Minibinder designs against an RlpA-like double-psi beta-barrel protein

A tryptophan, the largest of side chains, sat in a loop at the chosen site on the RlpA-like protein double-psi beta-barrel domain-containing protein, two positions from an arginine. The site also took in barrel strands and the N-terminal segment. No experimental measurements were used, so all structures and binding effects here are computational predictions.

Target sequence: MAFTPACQVKTAQGVPVGGVASWYDATKNNAWYTRGGNRMYAAVGTFRWGDTPYRIKVCRADDLSECIVVTVTDYCGRCHKDLKRKWTRQSRNMDLSPQAFSKLRGLHLGVVQVIITDWDDIRP

Starting binder, 89 residues: GNKIILLVMFLDEGKTLQIRALVRRDEKTGLYDLNIQVMRIDKDDPTLPPLLVLERKGITKEEVKREIRKAAKKYKGDEKKVEELIKKI

Computed backbone of the complex, before any changes:
Amino acid sequence: MAFTPACQVKTAQGVPVGGVASWYDATKNNAWYTRGGNRMYAAVGTFRWGDTPYRIKVCRADDLSECIVVTVTDYCGRCHKDLKRKWTRQSRNMDLSPQAFSKLRGLHLGVVQVIITDWDDIRP
Amino acid sequence: GNKIILLVMFLDEGKTLQIRALVRRDEKTGLYDLNIQVMRIDKDDPTLPPLLVLERKGITKEEVKREIRKAAKKYKGDEKKVEELIKKI
């Protein structure tokens, strides 16, 4: 039985609850989403220009006691494309800031599997 | 409003298999949408694809519980722990 990507377990904001996080550094991009010097930020595939930032609690999939809270402030184009594709080893559900990612796994390792365990119930 | 409940447990003592179930009750109909994912967990390879991905829409509470039991049983999950997990629904 083939299972389409549209059947993924997703948050209220359409972010896959389980997935693989990578990291990126938005400080070069002068992103208006990082207000007040917030270094605990994230990009996801469903965040759109003009959306209100919201928070998610992100935990290591292999250890649910290892969690961070990040603010979703940015769009992840790769993550967006992956919403409509079958899961592969290259699939990502979010990009984390280096500060956020490093609390879950060493930056040099590049990726970490995560579960979103809580999210803001705000959707305009 | 609609409630969304995330249920997560390891299926084995070695913590190499994990079931995730997202359960949403539709307040208008009283029926449920269910998404299940069963994953291999490997600290050294976080990119392993799912073993099972399942979605059911518009089902009863009893059907939600049955589907979670069935998925967990397929991967030899502890029945007592599964009953504790689904009590949260």

The starting binder laid four strands against the target and reached target W87 and R89 with the loop between its third and fourth strands, here called the long loop. Each design was made from the best design so far and compared with it. Target residues are marked as such; all others are the binder's.

In the first design, R20->K, R40->T and K43->N were predicted to render the binder far less sticky toward the target. R20, on strand 2, had hydrogen-bonded to target Q113 and rested on target I115, while R40 on strand 3 only grazed target Q113. In the long loop, K43 had lain against target D62, its backbone bonded to target R105. No reliable pose emerged to separate the effects, and the starting binder stayed.

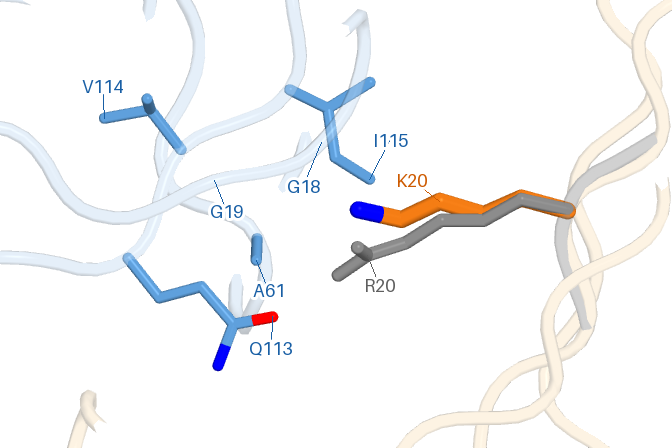
R20->K laid onto the earlier pose near target Q113 and I115, with the old side chain gray, the new one orange and target residues blue. Only one of the repeated predictions is pictured each time, with dashes for its possible hydrogen bonds; the text follows the consensus of the predictions, so the two can differ.

The model estimated that D44->N, L48->A and V53->P greatly diminished binding. The two loop positions had little contact before or after. On strand 4, V53 had touched target F3 and C7, whereas proline reached only target F3, and the hydrogen bonds from R20 and P46 to target Q113 disappeared. Proline has no backbone NH and may have distorted the strand, though it was not tested alone.

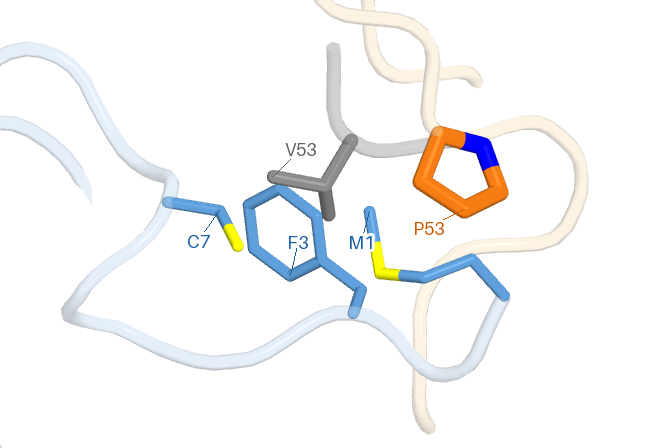
V53->P beside target M1, F3 and C7.

I4->K, R20->H and V53->E, when placed in the starting binder, shifted predicted binding favorably. On strand 1, lysine gave up isoleucine's contact with target A12 but stayed on target W119 and added a salt bridge to target D120. H20 remained on target I115 without arginine's bond to target Q113. E53 kept target F3 and C7, reached target Q8 and bonded to the backbone of target T4.

Nearby, Q37 gained a bond to the backbone of target V9, while P46 lost its bond to target Q113. The new polar pairings plausibly outweighed the losses, but no single replacement could take the credit. All three were carried forward.

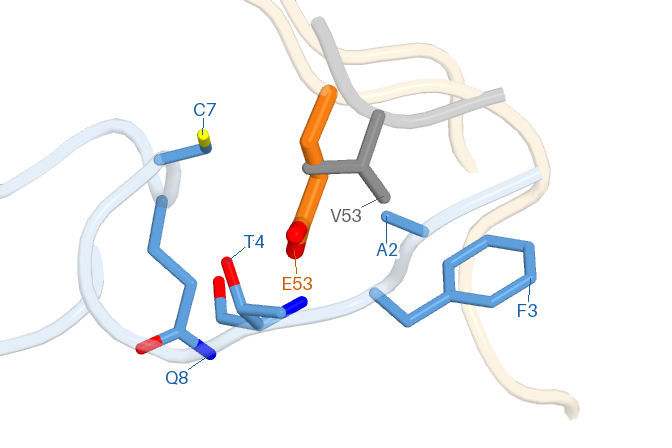
V53->E among target F3, T4, C7 and Q8.

With L48->F, L51->K and Y75->Q installed, the binder was predicted to be far inferior, and it had no dependable pose. L48 in the long loop had brushed target R89 and Q113, L51 on strand 4 had brushed target M1 and F3, and Y75 in the helix had no lasting target contact. Such marginal contacts did not explain the loss.

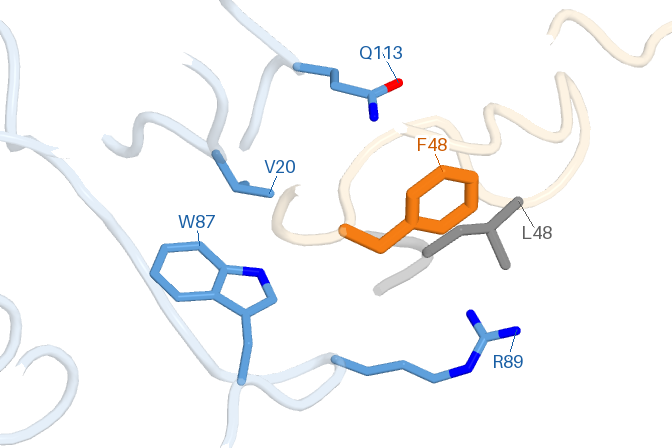
L48->F laid onto the earlier pose near target W87, R89 and Q113.

L6->A, D45->H and E53->D were expected to lower affinity sharply. L6 on strand 1 had covered target V17 and W119, D45 in the long loop had formed a salt bridge with target R89, and E53 had bonded to target T4. Alanine offers less greasy surface, histidine lacks the negative charge, and aspartate holds its charge closer to the backbone. Any could have mattered, but no trustworthy pose was found.

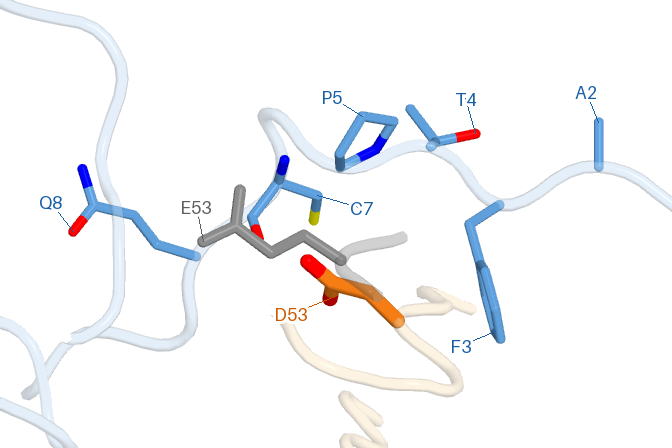
E53->D near target F3, T4, C7 and Q8.

Against the target, V8->A made for a much worse binder in the prediction. This strand 1 valine had nestled against target L64 and I115, and alanine barely reached the latter. The bonds from Q37 to target V9 and from E53 to target T4 also went, suggesting that a small hydrophobic contact helped seat the whole sheet.

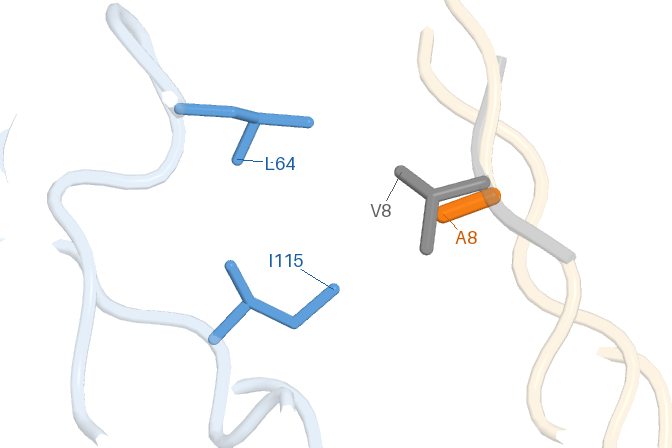
V8->A beside target L64 and I115.

E53->S rendered the modelled binder stickier toward the target. Serine let go of target Q8 but kept target F3, C7 and the bond to the backbone of target T4, while neighboring L52 and E55 settled onto target M1 and C7. A compact, uncharged hydrogen-bonding side chain probably let strand 4 fit more closely. S53 was carried forward with K4 and H20.

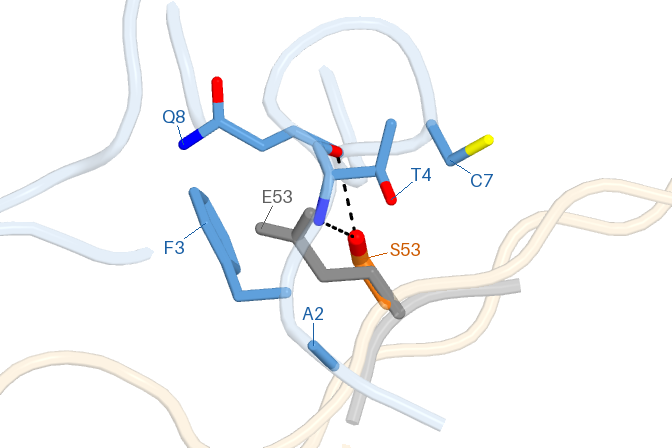
E53->S among target F3, T4, C7 and Q8.

The model estimated that D42->F, L52->M and K74->L severely diminished binding, and it could not place the binder reliably. L52 on strand 4 had rested on target M1, while D42 in the long loop and K74 in the helix only skimmed target Q113 and M1, respectively. Trading two charges for hydrophobic groups may have disturbed the binder itself, but the contacts gave no clear cause.

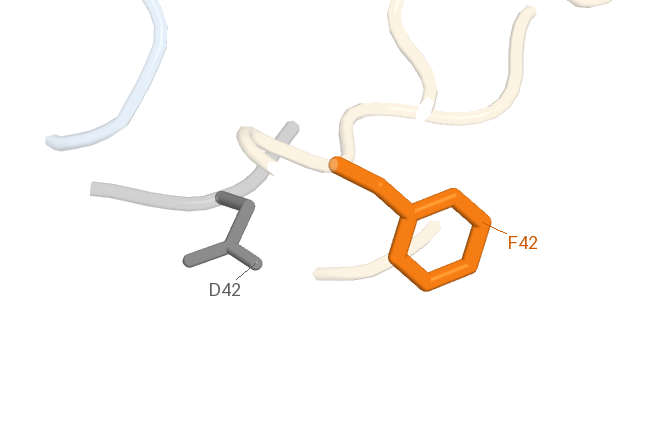
D42->F, with no target residue close enough to be drawn.

P46->W, when placed in the best design so far, shifted predicted binding very unfavorably. This long-loop proline had fitted against target R105, V111, V112 and Q113. Tryptophan exchanged target V112 for target V20, while K43 came off target D62 and T47 lost its hydrogen bond to target R89. The bulky ring, or the loss of proline's rigidity, probably displaced the loop.

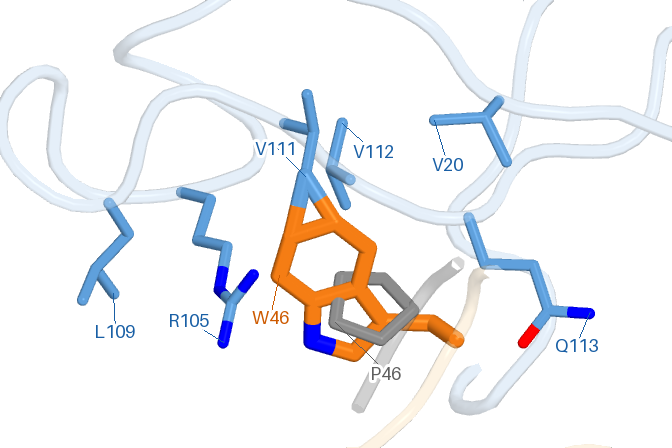
P46->W among target V20, R105, V111, V112 and Q113.

With L54->Q installed, the binder was predicted to be about equivalent. Leucine at this strand 4 position had barely met target C7, and glutamine just grazed target M1 and C7. The position seemed to contribute little to the interface, and L54 was retained.

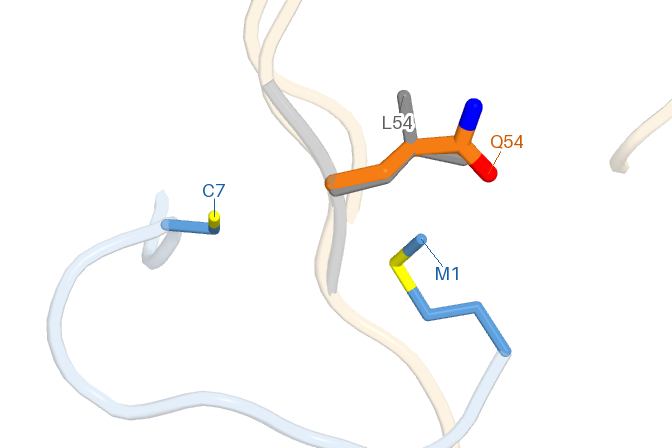
L54->Q near target M1 and C7.

K4->R, Q37->V and K43->D were expected to lower affinity greatly, and no convincing pose resulted. Arginine preserved the charge that had paired with target D120. Valine, however, could not offer the side-chain hydrogen bonding of Q37 on strand 3 beside target V9, and aspartate put a negative charge where K43 had met the acidic target D62. Those two were the likelier causes, though neither was isolated.

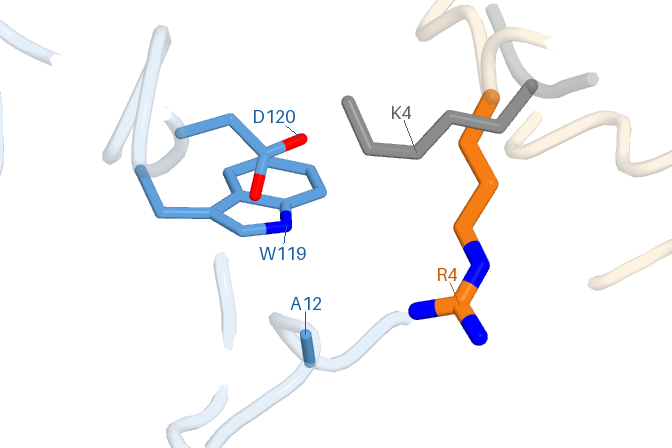
K4->R laid onto the earlier pose near target W119 and D120.

Against the target, F10->H made for a far worse predicted binder. The strand 1 phenylalanine had lain against target D62, whereas histidine only brushed target A61. K43 also left target D62, and P46 left target R105. Despite the acidic neighbor, the larger nonpolar ring seemed to be needed, perhaps to support the long loop.

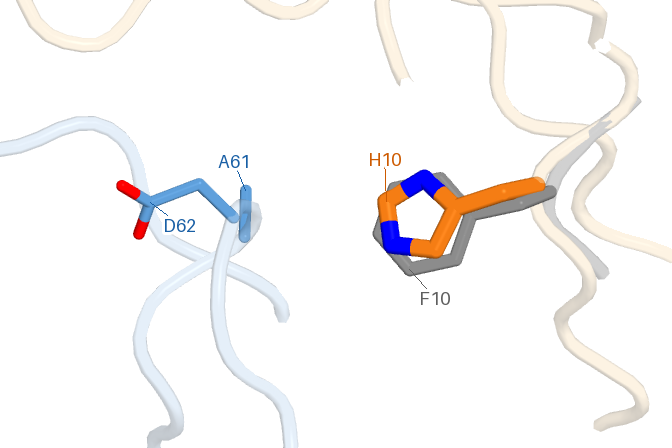
F10->H beside target A61 and D62.

E55->D was predicted to render the binder much less sticky toward the target. Glutamate on strand 4 had reached target C7, and aspartate made no lasting contact. The bonds from N35 and S53 to the backbones of target C7 and T4 vanished too. Since the charge was unchanged, side-chain length was the likely issue.

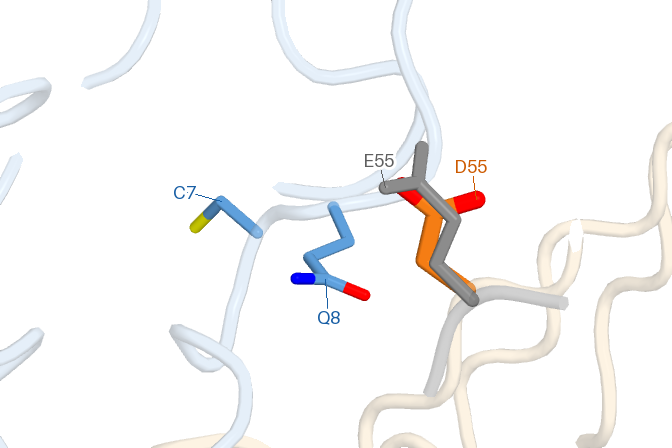
E55->D near target C7 and Q8.

The model estimated that I41->Q, P46->F and P50->G, all in the long loop, greatly diminished binding. I41 had sat on target A61 and D62, P46 around target V111 to Q113, and P50 against target F3 and W87. No reliable pose remained. Removing two prolines probably loosened the loop, and the result was consistent with the earlier aromatic replacement at position 46.

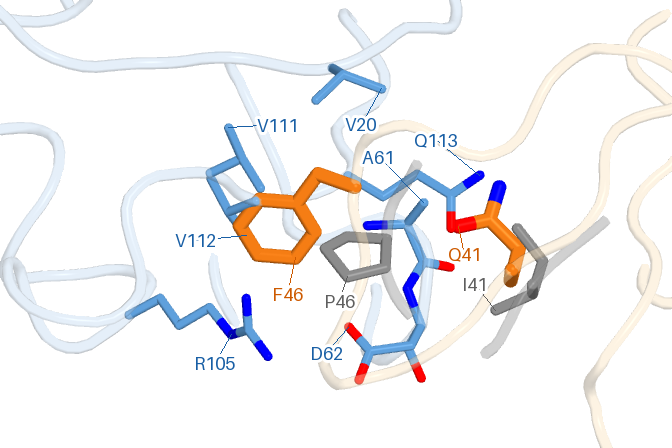
P46->F and I41->Q laid onto the earlier pose near target A61, D62 and V111 to Q113.

L22->F, when placed in the best design so far, shifted computed binding very unfavorably. Leucine on strand 2 had touched target V9 and W119, and phenylalanine added target V17. But L6 lost target V17, and the bonds from N35 and Q37 to the backbones of target C7 and V9 broke. The ring appeared to crowd a space already filled.

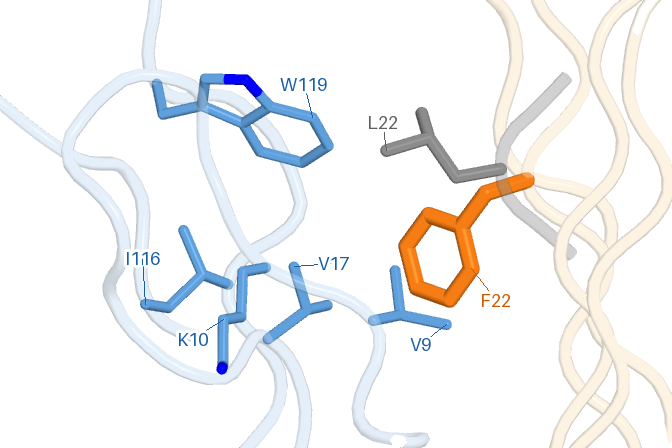
L22->F among target V9, V17 and W119.

With L48->E installed, the binder was predicted to be far inferior, with no dependable pose. Leucine had only skimmed target R89 and Q113, so lost contacts did not explain this, and the nearby arginine did not rescue the acid. L48 may instead have helped hold the long loop in shape.

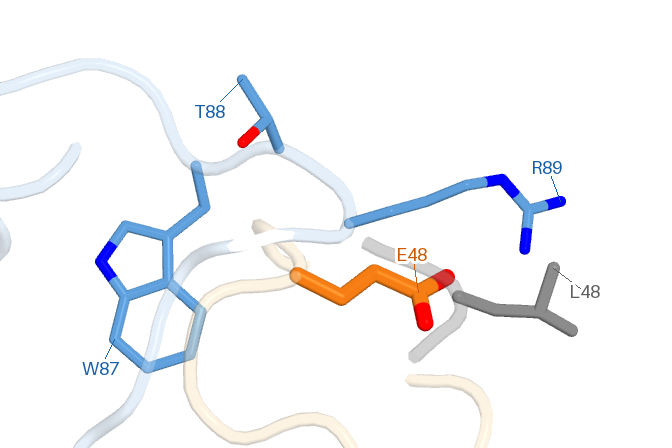
L48->E laid onto the earlier pose near target W87, T88 and R89.

K4->R, Q37->Y and L52->M were expected to lower affinity. R4 kept both target W119 and the salt bridge to target D120. Y37 lay against target Q8 and V9 without glutamine's bond to the target backbone, and M52 left target M1 and barely met target F3. N35 and S53 also lost their bonds to target C7 and T4. The damage probably lay along this stretch, though the replacements could not be separated.

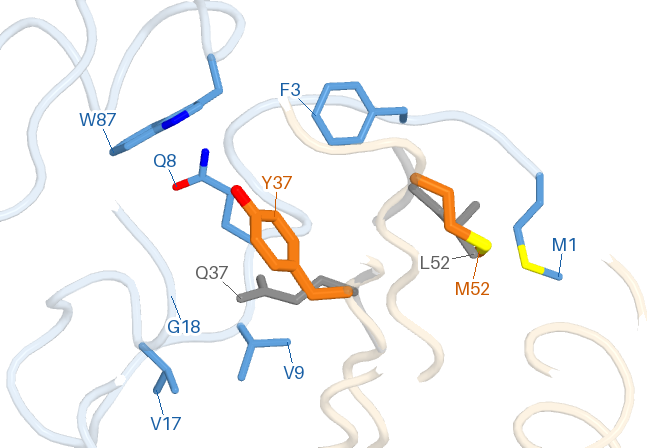
Q37->Y and L52->M near target M1, F3, Q8 and V9.

Against the target, D45->E, L48->I and L52->K made for a much worse predicted binder, with no credible pose. Glutamate lengthened the acid that had paired with target R89, isoleucine moved the branch point at position 48, and lysine put a charge where L52 had covered target M1. The cause was unresolved, although every design altering L48 had fared badly.

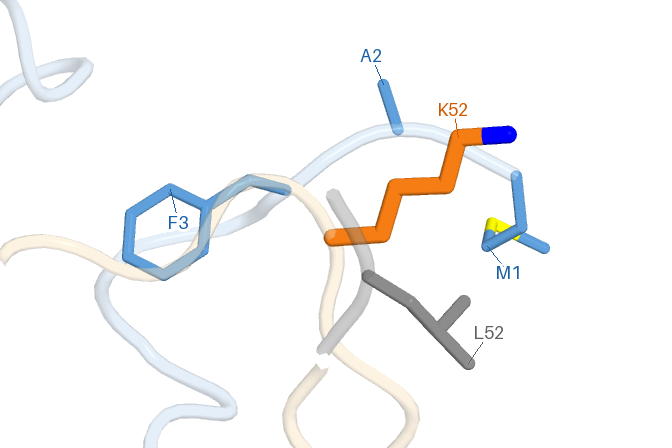
L52->K laid onto the earlier pose near target M1, A2 and F3.

The best design overall was the seventh, which differed from the start by I4->K, R20->H and V53->S. It was predicted to bind better than the starting binder, with a confidently modelled interface.

Final sequence: GNKKILLVMFLDEGKTLQIHALVRRDEKTGLYDLNIQVMRIDKDDPTLPPLLSLERKGITKEEVKREIRKAAKKYKGDEKKVEELIKKI

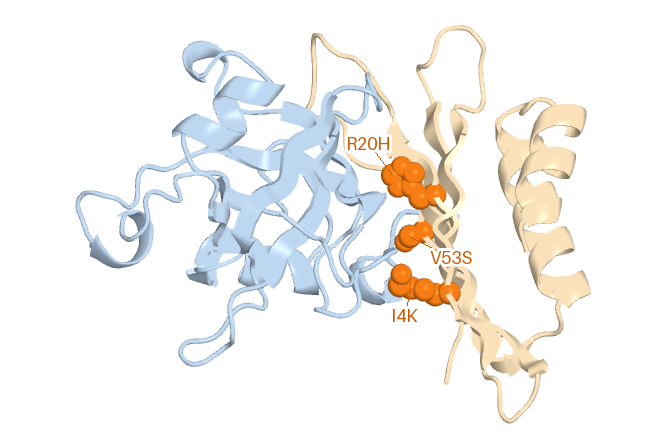
The final complex, with the target pale blue, the binder pale orange and the side chains that differ from the start as orange spheres.

The predictions favored polar side chains that met the backbone of the target's N-terminal segment: a small, uncharged S53 at target T4, and the amides N35 and Q37 at target C7 and V9. Glutamate's reach was preferred at position 55, and L52 covered target M1. On the strands, the favored hydrophobic residues were closely sized, with V8 near target L64 and I115, F10 on target D62, and L6 and L22 around target V9, V17 and W119. K4 paired with target D120 and H20 rested on target I115, though these two were only ever introduced together.

The predictions also favored leaving the long loop intact, with I41 and K43 at target D62, an acidic D45 and a hydrogen-bonding T47 at target R89, a compact P46 against target V111 to Q113, prolines at target W87, and leucine at position 48. Position 54 tolerated glutamine. The single replacements to avoid were those that shortened the side chain at 8 or 55, put histidine at 10, added a large ring at 22 or 46, or placed an acid at 48. A new contact was a poor trade in these models when it cost the neighboring hydrogen bonds.